# Side-chain changes in a nanobody against an Actinomycetota phospholipase

The target is a phospholipase from Actinomycetota.

Target sequence, possibly a single domain of the enzyme: MTPNHHHSTVARPEHVMLDLGPGVGALVLHTGADLHGVEIEISPAGSDAERSHKQVHERPVAGRPLYGAVFDRLPAGEYTLWLDDRPLRRKVAVAGAAVTDISIKEAQQ

Starting nanobody, numbered sequentially along the chain: QVQLQESGGGLVQAGGSLRLSCAASGNTFSKKNMGWYRQAPGKEREFVAAISSYGSTSYADSVKGRFTISRDNAKNTVYLQMNSLKPEDTAVYYCASGGGRYWGQGTQVTVSS

Here is the predicted structure of the unmutated complex.
Amino acid sequence: MTPNHHHSTVARPEHVMLDLGPGVGALVLHTGADLHGVEIEISPAGSDAERSHKQVHERPVAGRPLYGAVFDRLPAGEYTLWLDDRPLRRKVAVAGAAVTDISIKEAQQ
Amino acid sequence: QVQLQESGGGLVQAGGSLRLSCAASGNTFSKKNMGWYRQAPGKEREFVAAISSYGSTSYADSVKGRFTISRDNAKNTVYLQMNSLKPEDTAVYYCASGGGRYWGQGTQVTVSS
Repeated sequence: MTPNHHHSTVARPEHVMLDLGPGVGALVLHTGADLHGVEIEISPAGSDAERSHKQVHERPVAGRPLYGAVFDRLPAGEYTLWLDDRPLRRKVAVAGAAVTDISIKEAQQ
Repeated sequence: QVQLQESGGGLVQAGGSLRLSCAASGNTFSKKNMGWYRQAPGKEREFVAAISSYGSTSYADSVKGRFTISRDNAKNTVYLQMNSLKPEDTAVYYCASGGGRYWGQGTQVTVSS
């Protein structure tokens, strides 16, 4: 008998399913077309060298392309987003069982 | 702070191949996302291909299966292998860094029928 896996799934306009749980959230970084194909890195606050990465993908929604990088299964906490080894935004809060949406305009200074 | 120089353009018959090179100056090339864009006469500049510092690639739909982007971090160089060229590929090709923040001067590719 295969055990059932419990998860919260969230339907997104960009046609992705996000797997959430207690103390585990997701982050969706929205960008313009200028970052298509670019790798964005993420690190926990206070640990700049501890990086993982996701590529900005083009996803059609209602006949329009949307651009973004999706970081799922993130432990709840604060994070730094990076582009080309420069911080895009620090102190990005990710809550458990929730999706955080960040726009590139809000993440850049 | 980044200087980019494209080379390898030229005139080629439809169905032919060209390989473009982009030499990059500056430090930390291995940590940078690199890409190719093109601009045809009378048209806006368009995305062609990108390669990340991790080697992940992305392509415009119009070039998928025909073009291959690659990088050699030891040589600070990005390449675009262009196969099965079509007249509609005629354009100035630009190497770019930082998601299009820094650009080279471009190299002309002309595909004749």

All structures and outcomes described here are computed predictions, untested by experiment.

## 1. N33F

Were the binder to take on N33F, in CDR1, the predicted result would be a loss of binding. The binder's Asn33 rests against target Val38 and hydrogen-bonds to Asp84 and the backbone of Glu39. Phenylalanine is larger and has no polar group with which to replace the amide, a likely reason why the variant cannot be placed reliably on the target. Asn33 stays.

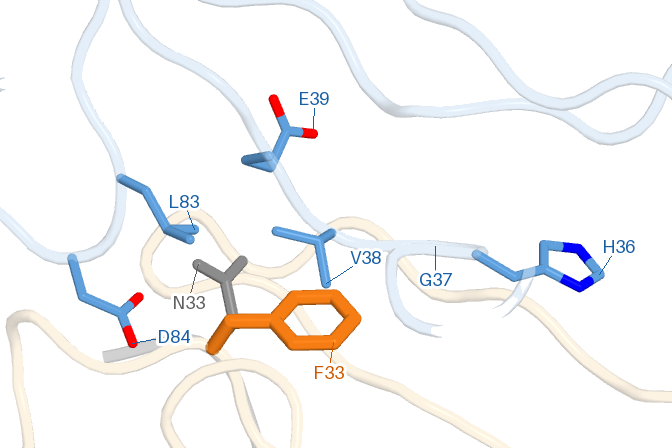
N33F overlaid on the earlier pose, with the old side chain gray, the new one orange and target residues, including Val38, Glu39 and Asp84, blue. Here and below, any dashes link polar atoms that lie close in one sampled model; only those that persist from model to model count as bonds in the text.

## 2. Y54G

The binder bearing Y54G, in CDR2, is predicted to engage the target less tightly than the running best, still the starting design. Its Tyr54 lies against target Glu39, Glu41 and His53 and hydrogen-bonds to Glu41. With glycine, no dependable binding mode emerges, perhaps because the loop loses its ring and becomes more flexible. The change is dropped.

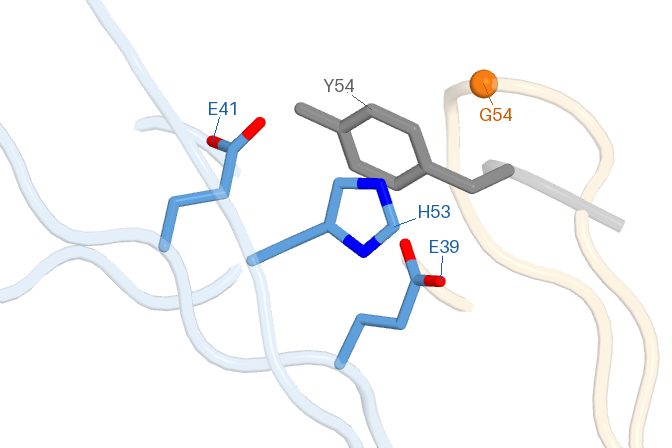
Y54G beside target Glu39, Glu41 and His53.

## 3. G98D

With G98D in place in CDR3, the binder is expected to underperform the running best. Its Gly98 only grazes target Asp84, and the variant's placement is uncertain. A carboxylate could repel Asp84, although the loop may simply accommodate a side chain poorly here. Glycine is retained.

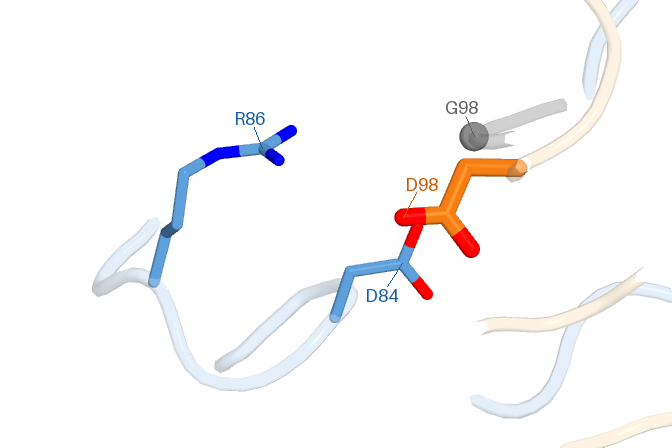
G98D overlaid on the earlier pose, with target Asp84 and Arg86.

## 4. S56R

Owing to S56R, in CDR2, the modelled complex strengthens. The binder's Ser56 offers a hydrogen bond to target Glu39, whereas arginine forms a salt bridge with that residue and also leans on target Gln55. A long, positively charged side chain appears well suited to this acidic strand. S56R is carried forward.

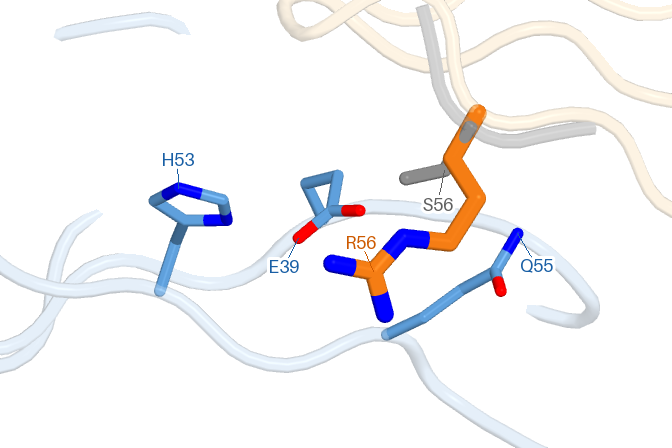
S56R with target Glu39, His53 and Gln55.

## 5. S58A

Adding S58A, also in CDR2, brings a predicted improvement in binding. The binder's Ser58 hydrogen-bonds to target Gln55, while alanine merely brushes His36, Gly37 and Gln55. The contacts do not explain why giving up this bond helps. S58A joins S56R in the running best.

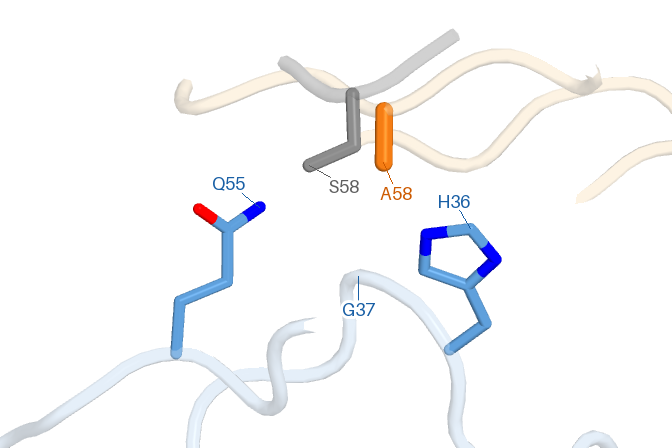
S58A with target His36, Gly37 and Gln55.

## 6. Y102H

The binder bearing Y102H, in CDR3, is computed to hold the target more tightly than the running best does. Its Tyr102 has no lasting contact with the target, and histidine only just reaches target Gln109. Nearby, however, binder Gly100 gains a hydrogen bond from backbone to backbone with target Asp34, and binder Arg101 settles against target Leu83 and Ala107. The benefit therefore seems indirect, arising from how the loop sits. Y102H is kept.

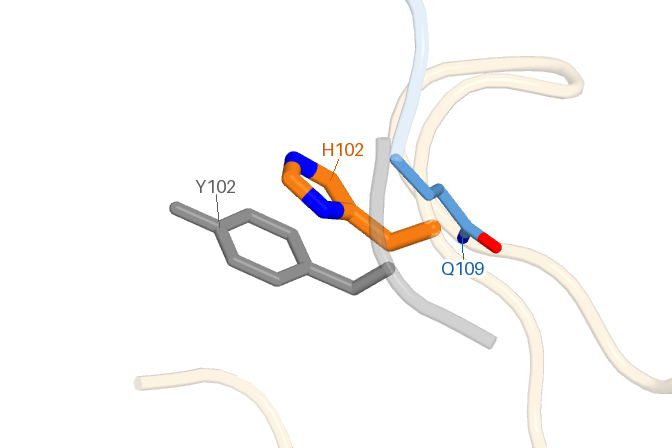
Y102H near target Gln109.

## 7. G98R

With G98R in place, the binder falls far below the running best in predicted binding. By this stage the backbone of binder Gly98 hydrogen-bonds to target Asp84. Arginine loses that bond and brings its positive charge close to target Arg86, and the contacts just gained by binder Gly100 and Arg101 disappear. Repulsion may contribute, but since aspartate also fares poorly, a need for glycine's small size or flexibility fits both results better. The change is rejected.

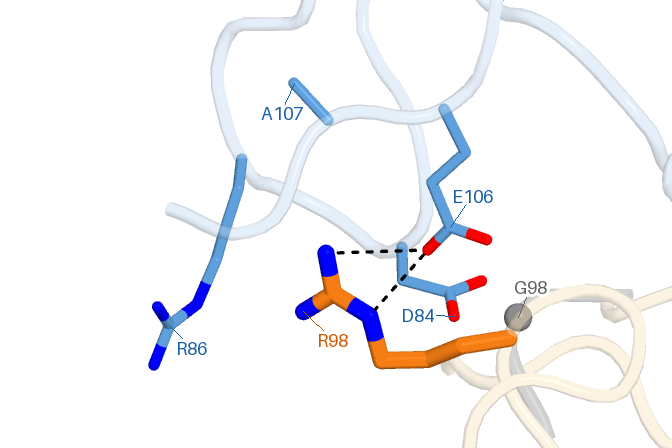
G98R among target Asp84, Arg86, Glu106 and Ala107.

## 8. A50H

Owing to A50H, in CDR2, the predicted complex weakens sharply. The binder's Ala50 sits against target Gly37, whose lack of a side chain allows a close approach. An imidazole ring probably cannot fit where the methyl group does, and the variant finds no convincing position on the target. Ala50 remains.

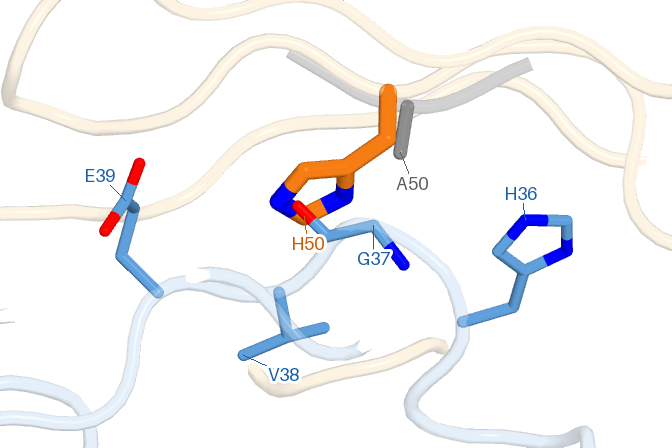
A50H beside target His36, Gly37, Val38 and Glu39.

## 9. K32H

Were the binder to adopt K32H, in CDR1, binding would be expected to decline. Lysine and histidine both lie against target Asp84, so the differences in contact arise elsewhere. Binder Arg56 gains a hydrogen bond to target His53 but leaves Gln55, binder Gly100 loses its bond to target Asp34, and binder Arg101 parts from target Ala107. Lysine's charge may also suit this acidic neighbourhood better than a mostly neutral histidine. Lys32 is retained.

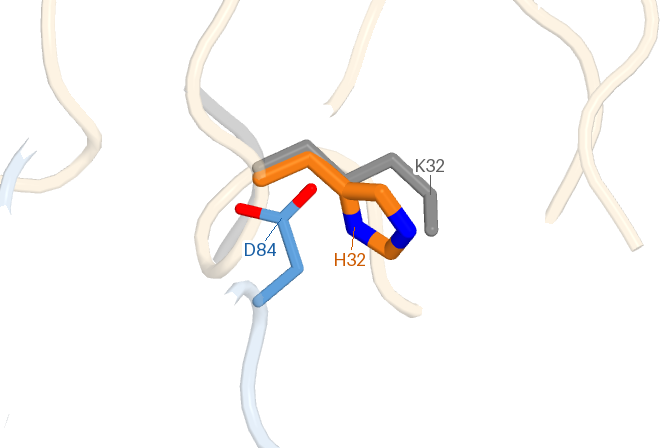
K32H next to target Asp84.

## 10. G99E

The binder bearing G99E, in CDR3, is predicted to engage the target far less tightly than the running best does. Its Gly99 skims target Asp34, Leu35 and Val38. Glutamate would bring bulk and negative charge beside an acid and hydrophobic side chains, which may be why no trustworthy arrangement of the complex results. The change is discarded.

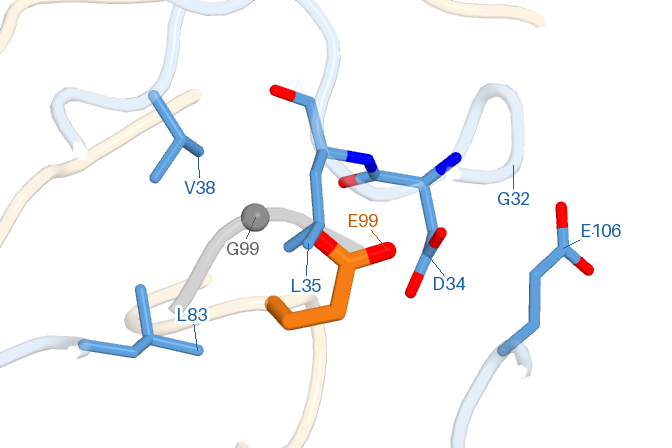
G99E overlaid on the earlier pose, with target residues including Asp34, Leu35 and Val38.

## 11. Y54H

With Y54H in place, the binder is predicted to outperform the running best. Histidine gives up the tyrosine's packing and its hydrogen bond to target Glu41, touching Glu39 and Glu41 only lightly, and the binder shifts on the target. In the framework, Tyr37 moves its hydrogen bond from the backbone of target Asp34 to that of His36, and Phe47 gains contact with target Gly37. Binder Ser52 acquires a hydrogen bond to target Glu39, binder Asp61 escapes the like charge of target Glu58, and binder Arg56 leaves target Gln55.

The gain plausibly comes from this repositioning. Given the loss with glycine, a compact ring may permit the shift while still supporting the loop. Y54H is carried forward.

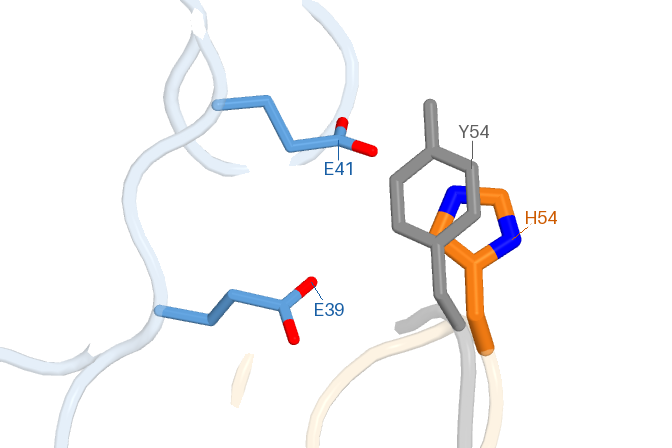
Y54H with target Glu39 and Glu41, the previous binder overlaid on the new pose.

## 12. A58H

After A58H, the modelled complex stays about as strong as before. The binder's Ala58 has only glancing contact with target Gly37 and Gln55, whereas histidine hydrogen-bonds to Glu39 and Gln55 and rests on the latter. As with serine at this position, polar contacts bring no advantage over alanine, possibly because they scarcely repay the cost of displacing water. The running best keeps Ala58.

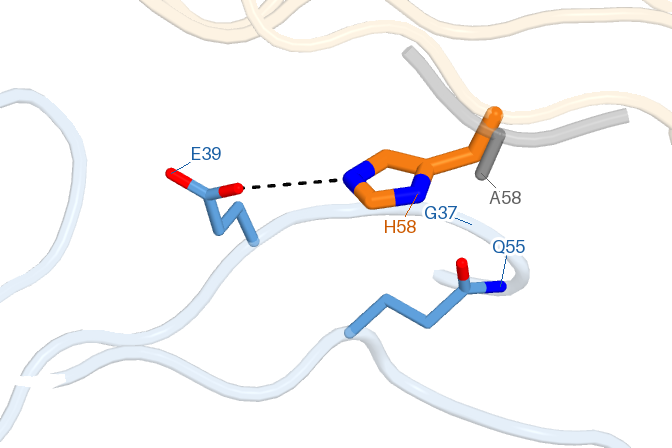
A58H with target Gly37, Glu39 and Gln55.

## 13. G99T

Were the binder to take on G99T, the predicted result would be a large loss of binding. In the shifted complex, the backbone of binder Gly99 hydrogen-bonds to target Asp84; with threonine, the binding mode is unresolved. Threonine is uncharged yet fares poorly, as glutamate does, which suggests that space or backbone geometry is the main constraint. Gly99 stays.

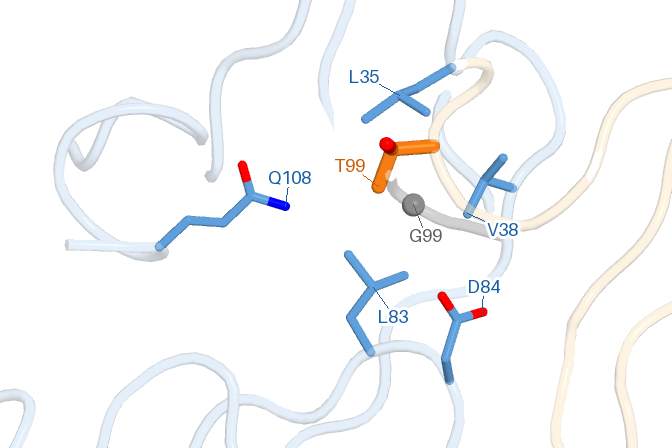
G99T overlaid on the earlier pose, with target residues including Leu35, Val38, Leu83 and Asp84.

## 14. G98R alongside Y54H

The binder bearing G98R, now on a design that includes Y54H, is computed to engage the target much less tightly than the running best does. Its Gly98 lightly touches target Leu35 and Asp84, and arginine adds only a faint contact with Asp34. Meanwhile binder Gly99 loses its backbone bond to target Asp84, and binder Arg101 loses both its bond to the backbone of target Asp34 and its packing against Leu35. No close approach to target Arg86 appears this time, which strengthens the inference that a side chain here disturbs the loop. Gly98 is retained.

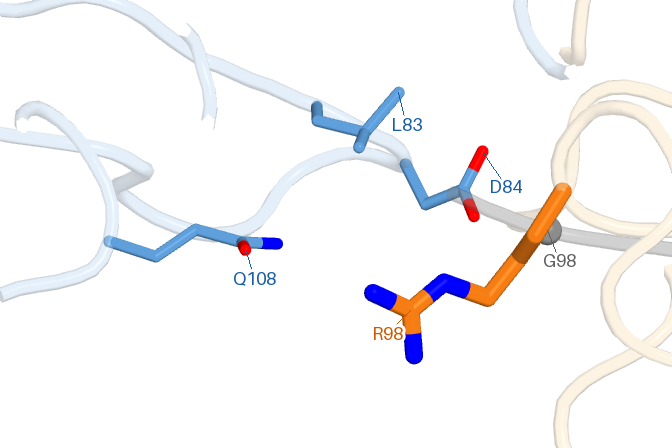
G98R with target Leu83, Asp84 and Gln108.

## 15. K31R

With K31R in place in CDR1, the binder roughly matches the running best in predicted binding. Lysine and arginine each lie against target Asp85, and either long, positive side chain seems adequate beside this acid. The running best keeps Lys31.

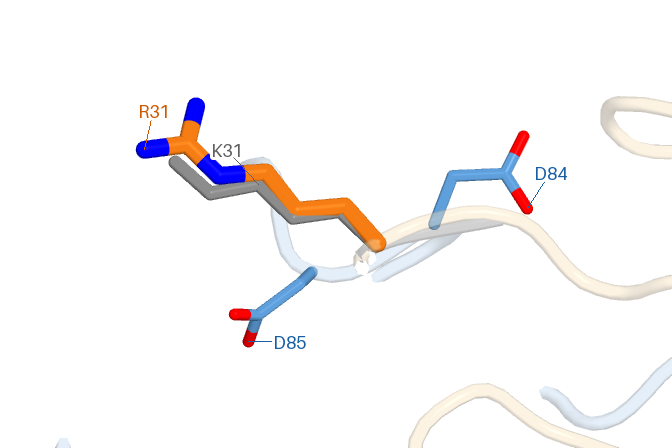
K31R beside target Asp84 and Asp85.

## 16. S52D

Owing to S52D, in CDR2, the complex is expected to weaken greatly. The binder's Ser52 sits against target Glu39 and hydrogen-bonds to it. Aspartate would replace a hydrogen-bond donor with a carboxylate facing another carboxylate, and that repulsion probably explains why the variant has no well-defined place on the target. Ser52 stays.

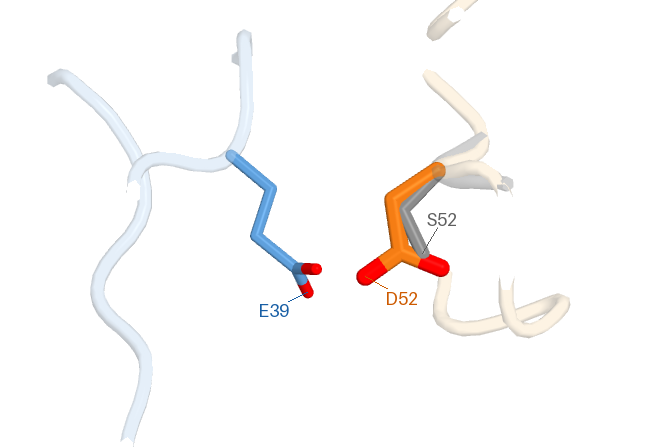
S52D overlaid on the earlier pose, with target Glu39.

## The resulting design and the target's preferences

The best design overall is that of round 11, which carries Y54H, S56R, S58A and Y102H. It is predicted to bind far better than the starting nanobody, and its interface is modelled with confidence.

Final sequence: QVQLQESGGGLVQAGGSLRLSCAASGNTFSKKNMGWYRQAPGKEREFVAAISSHGRTAYADSVKGRFTISRDNAKNTVYLQMNSLKPEDTAVYYCASGGGRHWGQGTQVTVSS

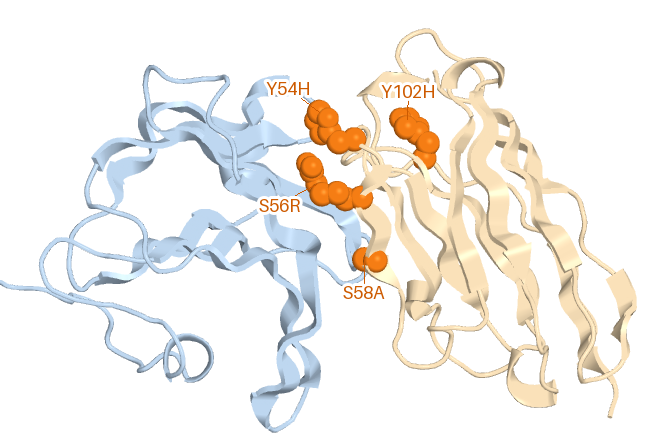
The whole final complex, with the target pale blue, the binder pale orange and the side chains changed by Y54H, S56R, S58A and Y102H as orange spheres.

The predictions favor a binder that meets this largely acidic site with positive charges and hydrogen-bond donors. Target Glu39 is central: binder Ser52 hydrogen-bonds to it, Asn33 bonds to its backbone, and Arg56 forms salt bridges with it and with target Glu41 while hydrogen-bonding to target His53. Target Asp84 receives hydrogen bonds from binder Asn33 and the backbone of Gly99, with Lys32 alongside, and target Asp85 accepts lysine or arginine at binder position 31. The target stretch from Asp34 to Gly37 is held by binder Tyr37, Phe47, Ala50 and Arg101, through packing and hydrogen bonds to the target's backbone.

Among the binder residues tried, the predictions also favor alanine at 50, glycine at 98 and 99, and alanine or histidine at 58. Histidine is preferred to tyrosine at 54 and 102, apparently for its effect on contacts elsewhere. They argue against acidic side chains facing the target's acids, bulk at 50, phenylalanine at 33, histidine at 32, glycine at 54, and replacing either Gly98 or Gly99 in CDR3.